The starting design is a nanobody that lies against a helical face of KhpA, an RNA-binding protein from an Acidobacteriota bacterium. Every structure and outcome here is an in silico prediction, with binding judged by a model rather than measured.

Target sequence: MSRSRDVVEVIAQTLADRADNVTVAERDGGDVTHIELSTAGHDLGRMIGRQGRTAAAIRTLAELAESDERRVSVDIVDTP

Starting nanobody: EVQLVESGGGLVQAGGSLRLSCVASGIIFDMLIVAWYRQPPGNERDWVATIVRDLELYADSVKGRFTVSRDNAKNTLYLQMNSLEPEDTATYYCWDVLDYIWGQGTLVTVSS

Modelled complex:
Amino acid sequence: MSRSRDVVEVIAQTLADRADNVTVAERDGGDVTHIELSTAGHDLGRMIGRQGRTAAAIRTLAELAESDERRVSVDIVDTP
Amino acid sequence: EVQLVESGGGLVQAGGSLRLSCVASGIIFDMLIVAWYRQPPGNERDWVATIVRDLELYADSVKGRFTVSRDNAKNTLYLQMNSLEPEDTATYYCWDVLDYIWGQGTLVTVSS
């Protein structure tokens, strides 16, 4: 598992009502590490934040955790 | 409301050490996520270090010389800076990542 995935997971668990409602999956897209953050629908707003500021912070930290030249893509979705 | 206050800056000779503090108030989270940045004179702010729970992240330029740590009892984050070089001269800021709030900064000057 990448350090970027771990960073996203820690932040999401901090924001969620219950850490168990958070799932973080990683897929290798070649020159992009693709991270999908799934959370309970009532926590989705906390992950996005006012004007998207929280989502931007999550993406910034995920990119800082990536030691390679690879880019990081973070998608934030609710759990069906 | 979150407020961040940096302190501990000053004048130090090359090879010396300083410890910076970032005191956070108004934070209600179980965990504080704070990044350290620095702005050298006439330059842009550069990332230095971040601590997220047990994860410590460092810029390559400071690895092995700087250590970030946290004292939860004092609601304070620290940046221990060792083996300082003139290139480390900058105003050092802490940044509350989740609230998007910067402190006012503390100046560090490293003389040769």

Numbering runs sequentially along each chain, not by an antibody scheme. In CDR1, Ile33 meets target Ile11, while framework Trp47 rests on target Leu64. CDR2 sets Thr50 against target Leu61, Val52 and Arg53 against Val10, Leu55 against Asp6 and Val7, and Leu57 against Ala65. In CDR3, Leu98 meets target Leu15, and Tyr100 meets the target's own Arg53. Each candidate derives from, and is compared with, the best design so far, the incumbent.

The first candidate, R53L/L98F/Y100S, replaces the residues touching target Val10, Leu15 and Arg53. It underperforms the start in silico. The model cannot place it reliably, so contacts offer no explanation.

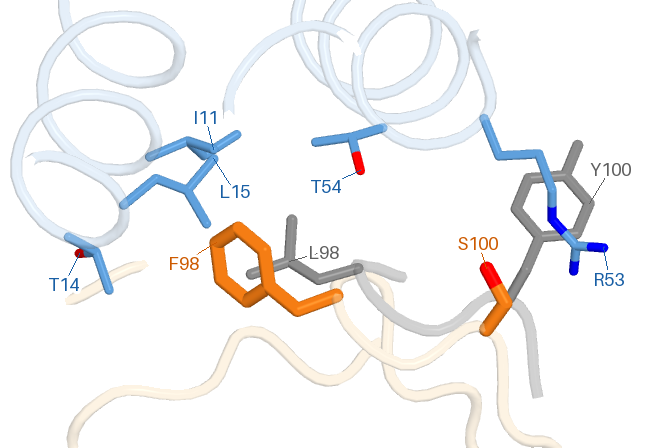
L98F/Y100S near target Leu15 and Arg53, with old side chains gray, new ones orange and target residues blue. Here and below, any dashes link polar atoms that lie close in one sampled model; the text counts only contacts that most of the models share.

I33F/L57F/L98I changes the side chains on target Ile11, Ala65 and Leu15. It outperforms the start by a wide margin in silico and becomes the incumbent. The pose shifts: Phe33 spans target Ile11, Ala57 and Leu61, Phe57 covers Arg3, Val7 and Ala65, and Ile98 meets Arg53, Thr54 and Ala57. The rings probably bury more nonpolar surface, although the three swaps share the credit.

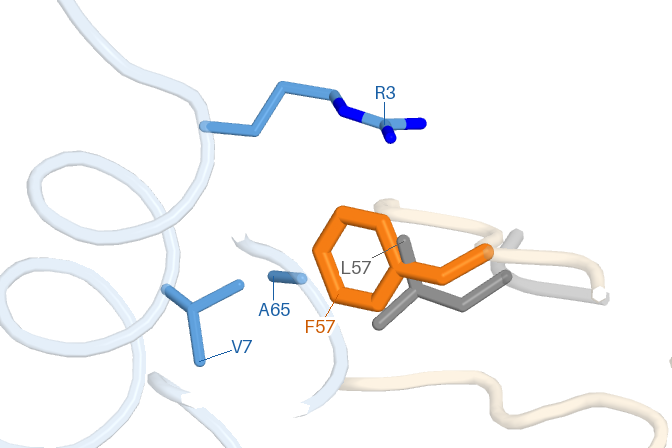
L57F beside target Arg3, Val7 and Ala65.

In F29Y/Y100D, the old Phe29 has come to rest on target Leu15, and Tyr100 only grazes Ala56. The candidate outperforms the incumbent in silico, and both swaps are kept. Tyr29 retains the Leu15 contact and Asp100 finds no steady partner, so the contacts leave the gain unexplained.

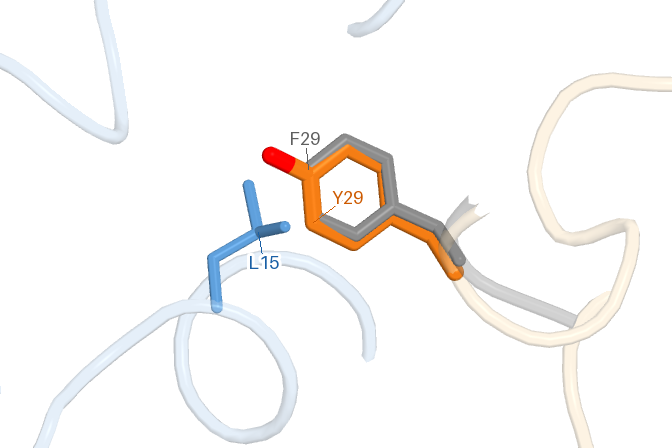
F29Y next to target Leu15.

V34M/T50I alters a valine with no lasting target contact and a threonine that brushes target Leu61 and Leu64. This pair outperforms in silico and is carried forward. Ile50 nestles against target Leu61, Leu64 and Ala65, Val52 gains Val7, and Phe33 trades Ala57 and Leu61 for Thr14 and Leu15. Met34 stays off the target. Exchanging a hydroxyl for hydrocarbon plausibly suits this greasy patch, though T50I is not tested alone.

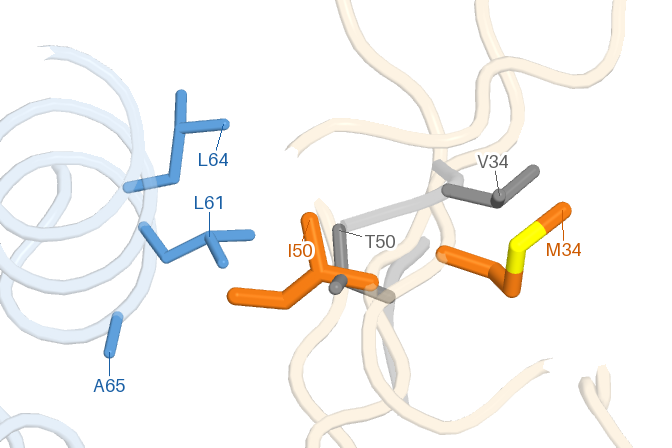
V34M/T50I with target Leu61, Leu64 and Ala65.

L32Y/F33N/V97T involves Leu32, which skims target Thr14; Phe33, on Ile11, Thr14 and Leu15; and Val97, on Ala57 and Leu61. In silico it underperforms badly, and no dependable pose emerges. Polar groups on a largely nonpolar surface may shed water without finding hydrogen-bond partners in return.

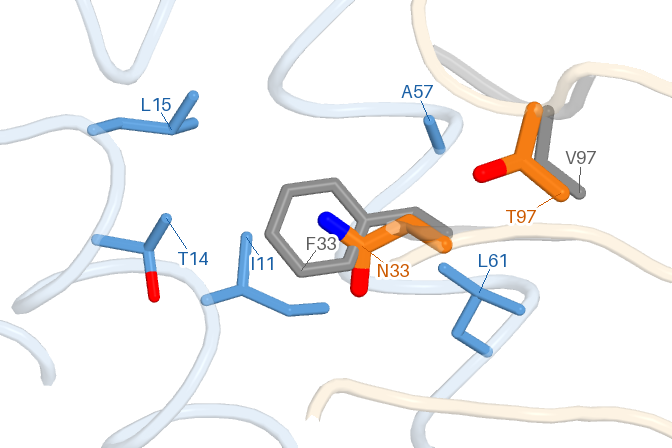
F33N/V97T laid onto the incumbent's pose, by target Ile11, Leu15, Ala57 and Leu61.

I50T/R53A/I98L takes Ile50 from target Leu61, Leu64 and Ala65, Arg53 from Val10, and Ile98 from the fringe of Thr54 and Ala57. The result heavily underperforms in silico. Thr50 holds only Leu61, Ala53 hardly reaches Val10, and Leu98 grazes Leu15 and Thr54. Smaller CDR2 side chains seem to leave the surface underfilled.

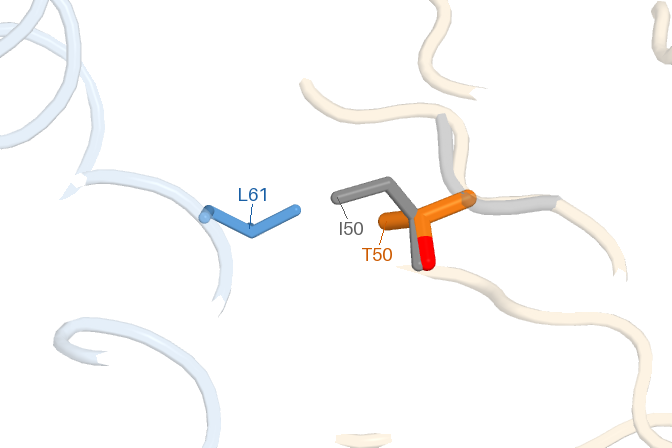
I50T at target Leu61, with the old binder laid onto the new pose.

Next, F33L/I50F/R53G exchanges the ring on target Ile11, Thr14 and Leu15, the isoleucine on Leu61, Leu64 and Ala65, and the arginine on Val10. It underperforms by far in silico. Leu33 keeps the same partners, but the pose moves, Phe50 lies on target Ala57 and Leu61, and Gly53 loses hold. A ring may be too bulky at position 50.

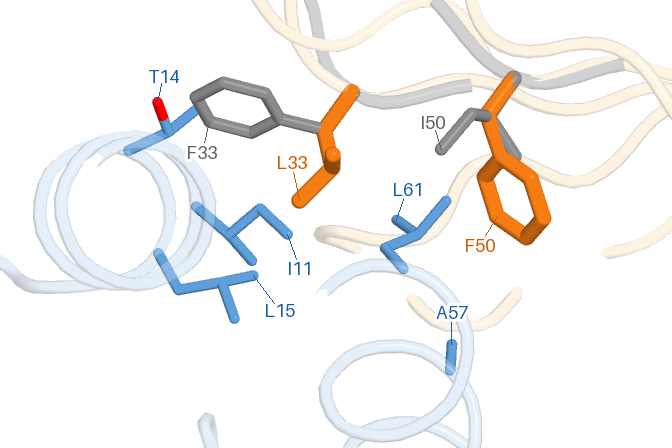
F33L/I50F by target Ile11, Leu15, Ala57 and Leu61, with the old binder laid onto the new pose.

F33I/F57L/I98L restores starting residues where Phe33 covers target Ile11, Thr14 and Leu15, Phe57 covers Arg3, Val7 and Ala65, and Ile98 skirts Thr54 and Ala57. In silico, the candidate underperforms sharply. Ile33 keeps only Ile11 and Leu57 only Ala65, while Leu98 returns to Leu15. Binder Ile50 and Val52 also lose contacts, suggesting that the trio helps seat its neighbors.

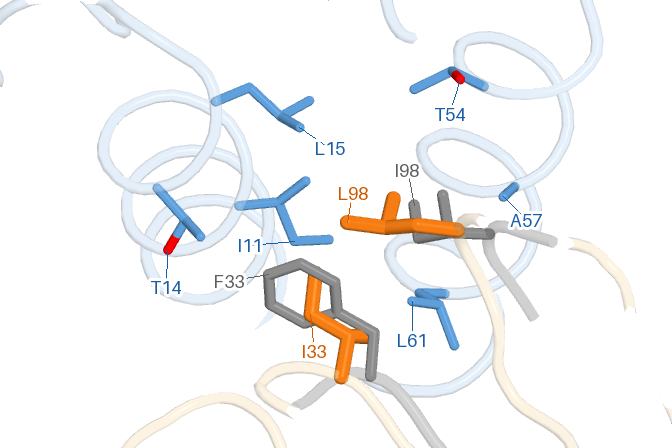
F33I/I98L near target Ile11, Thr14, Leu15, Thr54 and Ala57.

I50V/L55G/V97L acts on the residues meeting target Leu61, Leu64 and Ala65; Asp6 and Val7; and Ala57 and Leu61, respectively. It greatly underperforms in silico, with no trustworthy placement. Lost bulk in CDR2 or crowding at position 97 could be responsible, but neither can be confirmed.

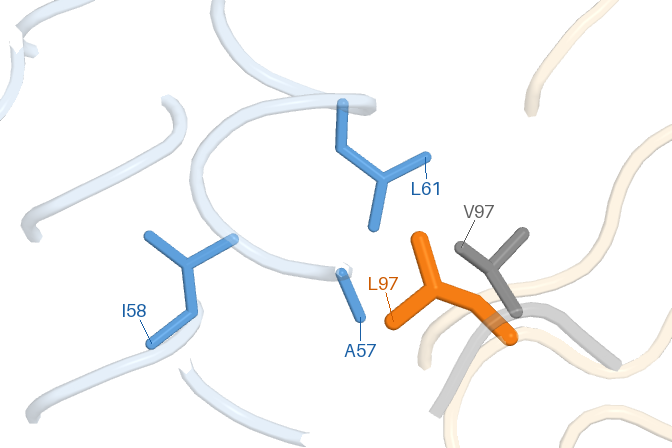
V97L laid onto the incumbent's pose, beside target Ala57, Ile58 and Leu61.

F57L/I98L replaces the ring on target Arg3, Val7 and Ala65, along with the isoleucine bordering Thr54 and Ala57. The pair underperforms steeply in silico. Leu57 misses Val7, Leu98 makes only glancing contacts, and Ile50 and Val52 lose partners. A new hydrogen bond from binder Arg53 to target Thr14 apparently cannot offset the looser packing.

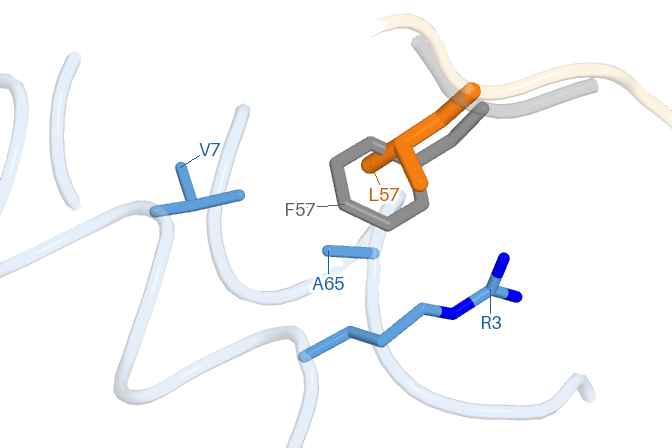
F57L facing target Arg3, Val7 and Ala65.

L32Y/V52L changes a leucine at the edge of target Thr14 and a valine set among Val7, Val10, Ile11 and Leu61. It underperforms in silico by a large margin. Tyr32 settles on Thr14, but Leu52 retains only Val7, and binder Phe33, Ile50 and Leu55 all shed contacts. The longer leucine may prop the surfaces apart.

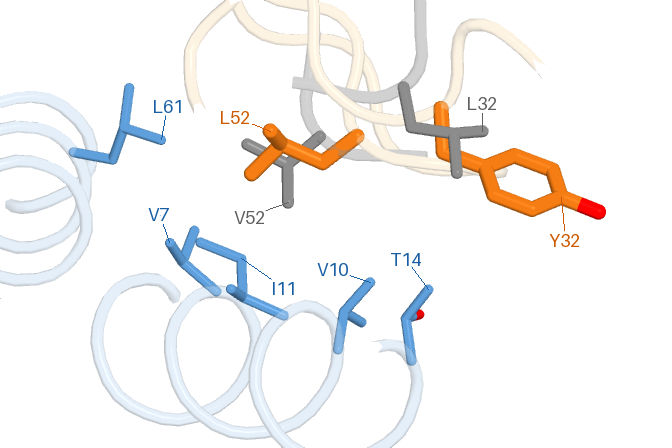
L32Y/V52L among target Val7, Val10, Ile11, Thr14 and Leu61.

With R53Y/F57W, the outgoing arginine touches target Val10, and the phenylalanine Arg3, Val7 and Ala65. This candidate severely underperforms in silico. Tyr53 lies on Thr14 instead, and Trp57 touches just Val7. Shape appears to matter more than aromatic size.

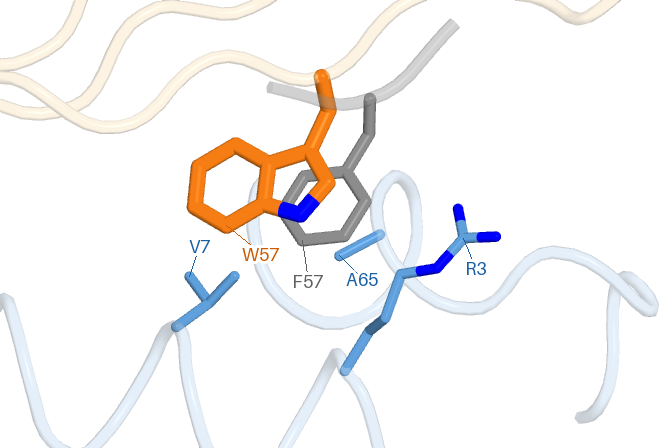
F57W near target Arg3, Val7 and Ala65.

I50L/L55F swaps the isoleucine on target Leu61, Leu64 and Ala65 and the leucine on Asp6 and Val7. In silico it underperforms by a long way. Leu50 meets Val7 and Leu61, while Phe55 moves to Val10. Leucine matches isoleucine in volume, so its different branching may contribute, as may the added ring.

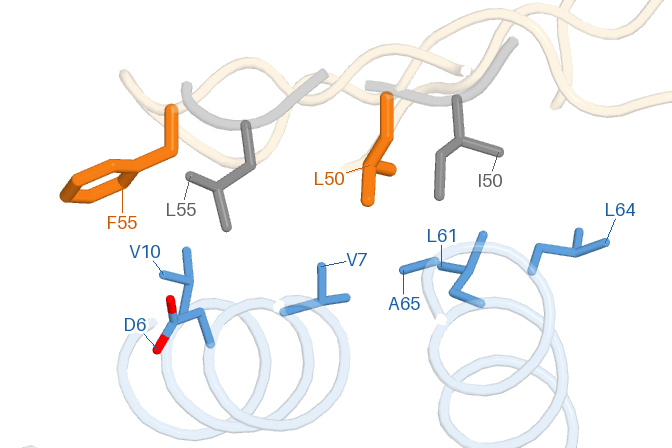
I50L/L55F with target Asp6, Val7, Val10, Leu61, Leu64 and Ala65.

L55F/F57R alters the neighbors covering target Asp6 and Val7, and Arg3, Val7 and Ala65. It strongly underperforms in silico. Phe55 takes over the former partners of Phe57, while Arg57 forms a salt bridge with target Asp68 and hydrogen bonds to the backbone of Leu64 and Glu66. These peripheral bonds probably fail to repay the packing lost by binder Phe33, Ile50 and Val52.

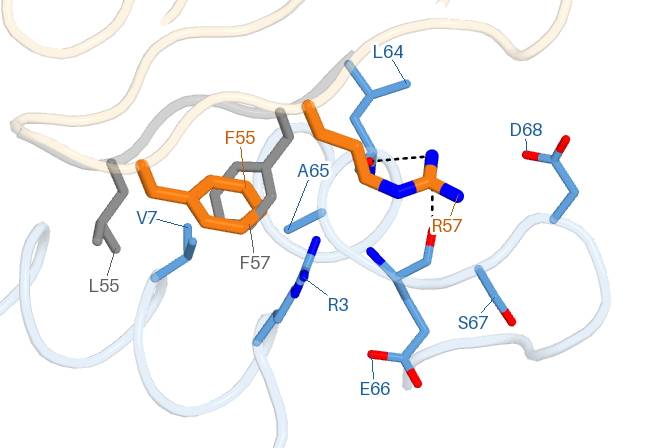
L55F/F57R by target Arg3, Val7, Leu64, Ala65, Glu66 and Asp68.

F33I/F57L exchanges the rings on target Ile11, Thr14 and Leu15 and on Arg3, Val7 and Ala65. The candidate underperforms deeply in silico. Ile33 meets Ile11 and Leu61, and Leu57 only Val7. Because Ile98 remains, the loss points to at least one of the two rings being important.

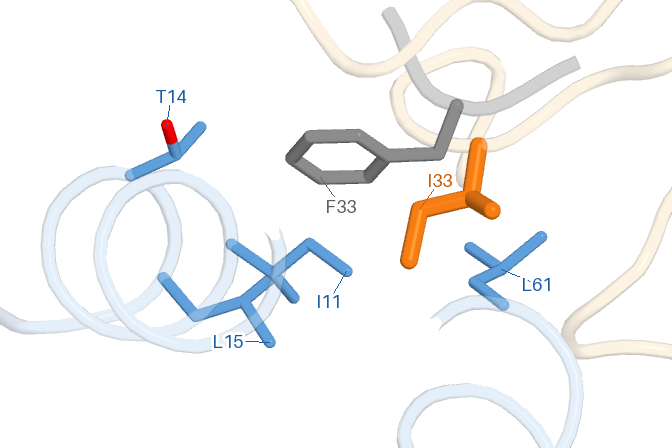
F33I near target Ile11, Thr14, Leu15 and Leu61.

F33S/I98L replaces the ring over target Ile11, Thr14 and Leu15 and the isoleucine brushing Thr54 and Ala57. In silico, it underperforms drastically. Ser33 scarcely reaches target Leu61, and Leu98 now meets Ile11. Serine likely leaves a gap that the leucine cannot fill.

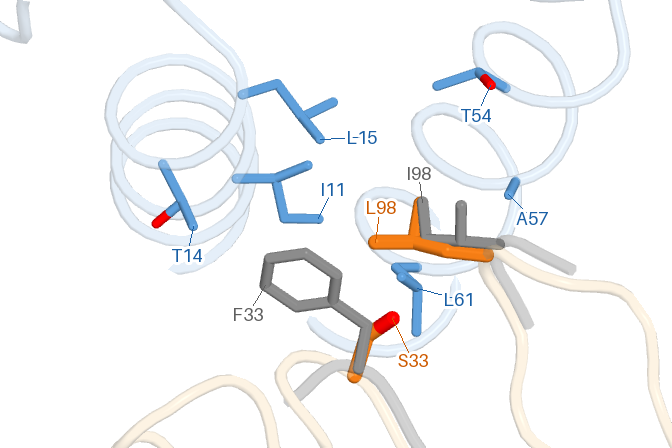
F33S/I98L around target Ile11, Thr14, Leu15, Thr54, Ala57 and Leu61.

The best design overall is the fourth candidate, carrying F29Y/I33F/V34M/T50I/L57F/L98I/Y100D. It far outperforms the start in silico, and its interface is predicted with confidence.

Final nanobody: EVQLVESGGGLVQAGGSLRLSCVASGIIYDMLFMAWYRQPPGNERDWVAIIVRDLEFYADSVKGRFTVSRDNAKNTLYLQMNSLEPEDTATYYCWDVIDDIWGQGTLVTVSS

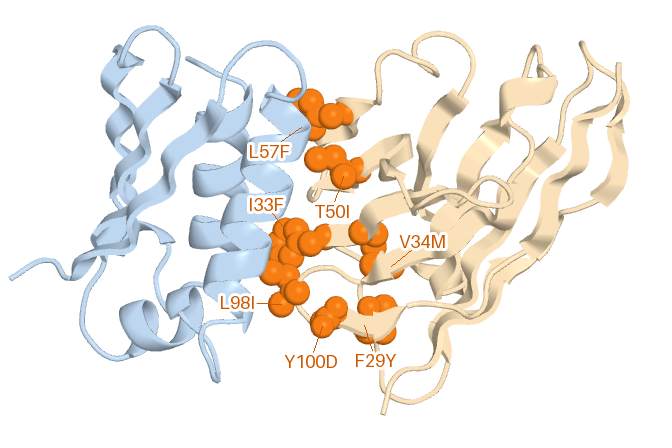
The final complex, with the target pale blue, the binder pale orange and side chains that differ from the start as orange spheres.

Against this target, the predictions favor a closely fitted nonpolar surface spanning two helices. They prefer phenylalanine at binder position 33, over target Ile11, Thr14 and Leu15, and at 57, over Arg3, Val7 and Ala65. Between these, they favor compact, beta-branched side chains: Ile50 on target Leu61, Leu64 and Ala65, and Val52 among Val7, Val10, Ile11 and Leu61. Binder Trp47, Arg53, Leu55, Trp95 and Val97 complete the interface, on target Leu64, Val10, Asp6 and Val7, Thr60, and Ala57 and Leu61, respectively. Ile98 accompanies the best designs despite its light final contact.

The predictions disfavor small or polar residues at 33, extra bulk at 50 or 52, a ring at 55, and polar bonds gained at the expense of packing. Since every swap came with others, these preferences are inferences from combinations.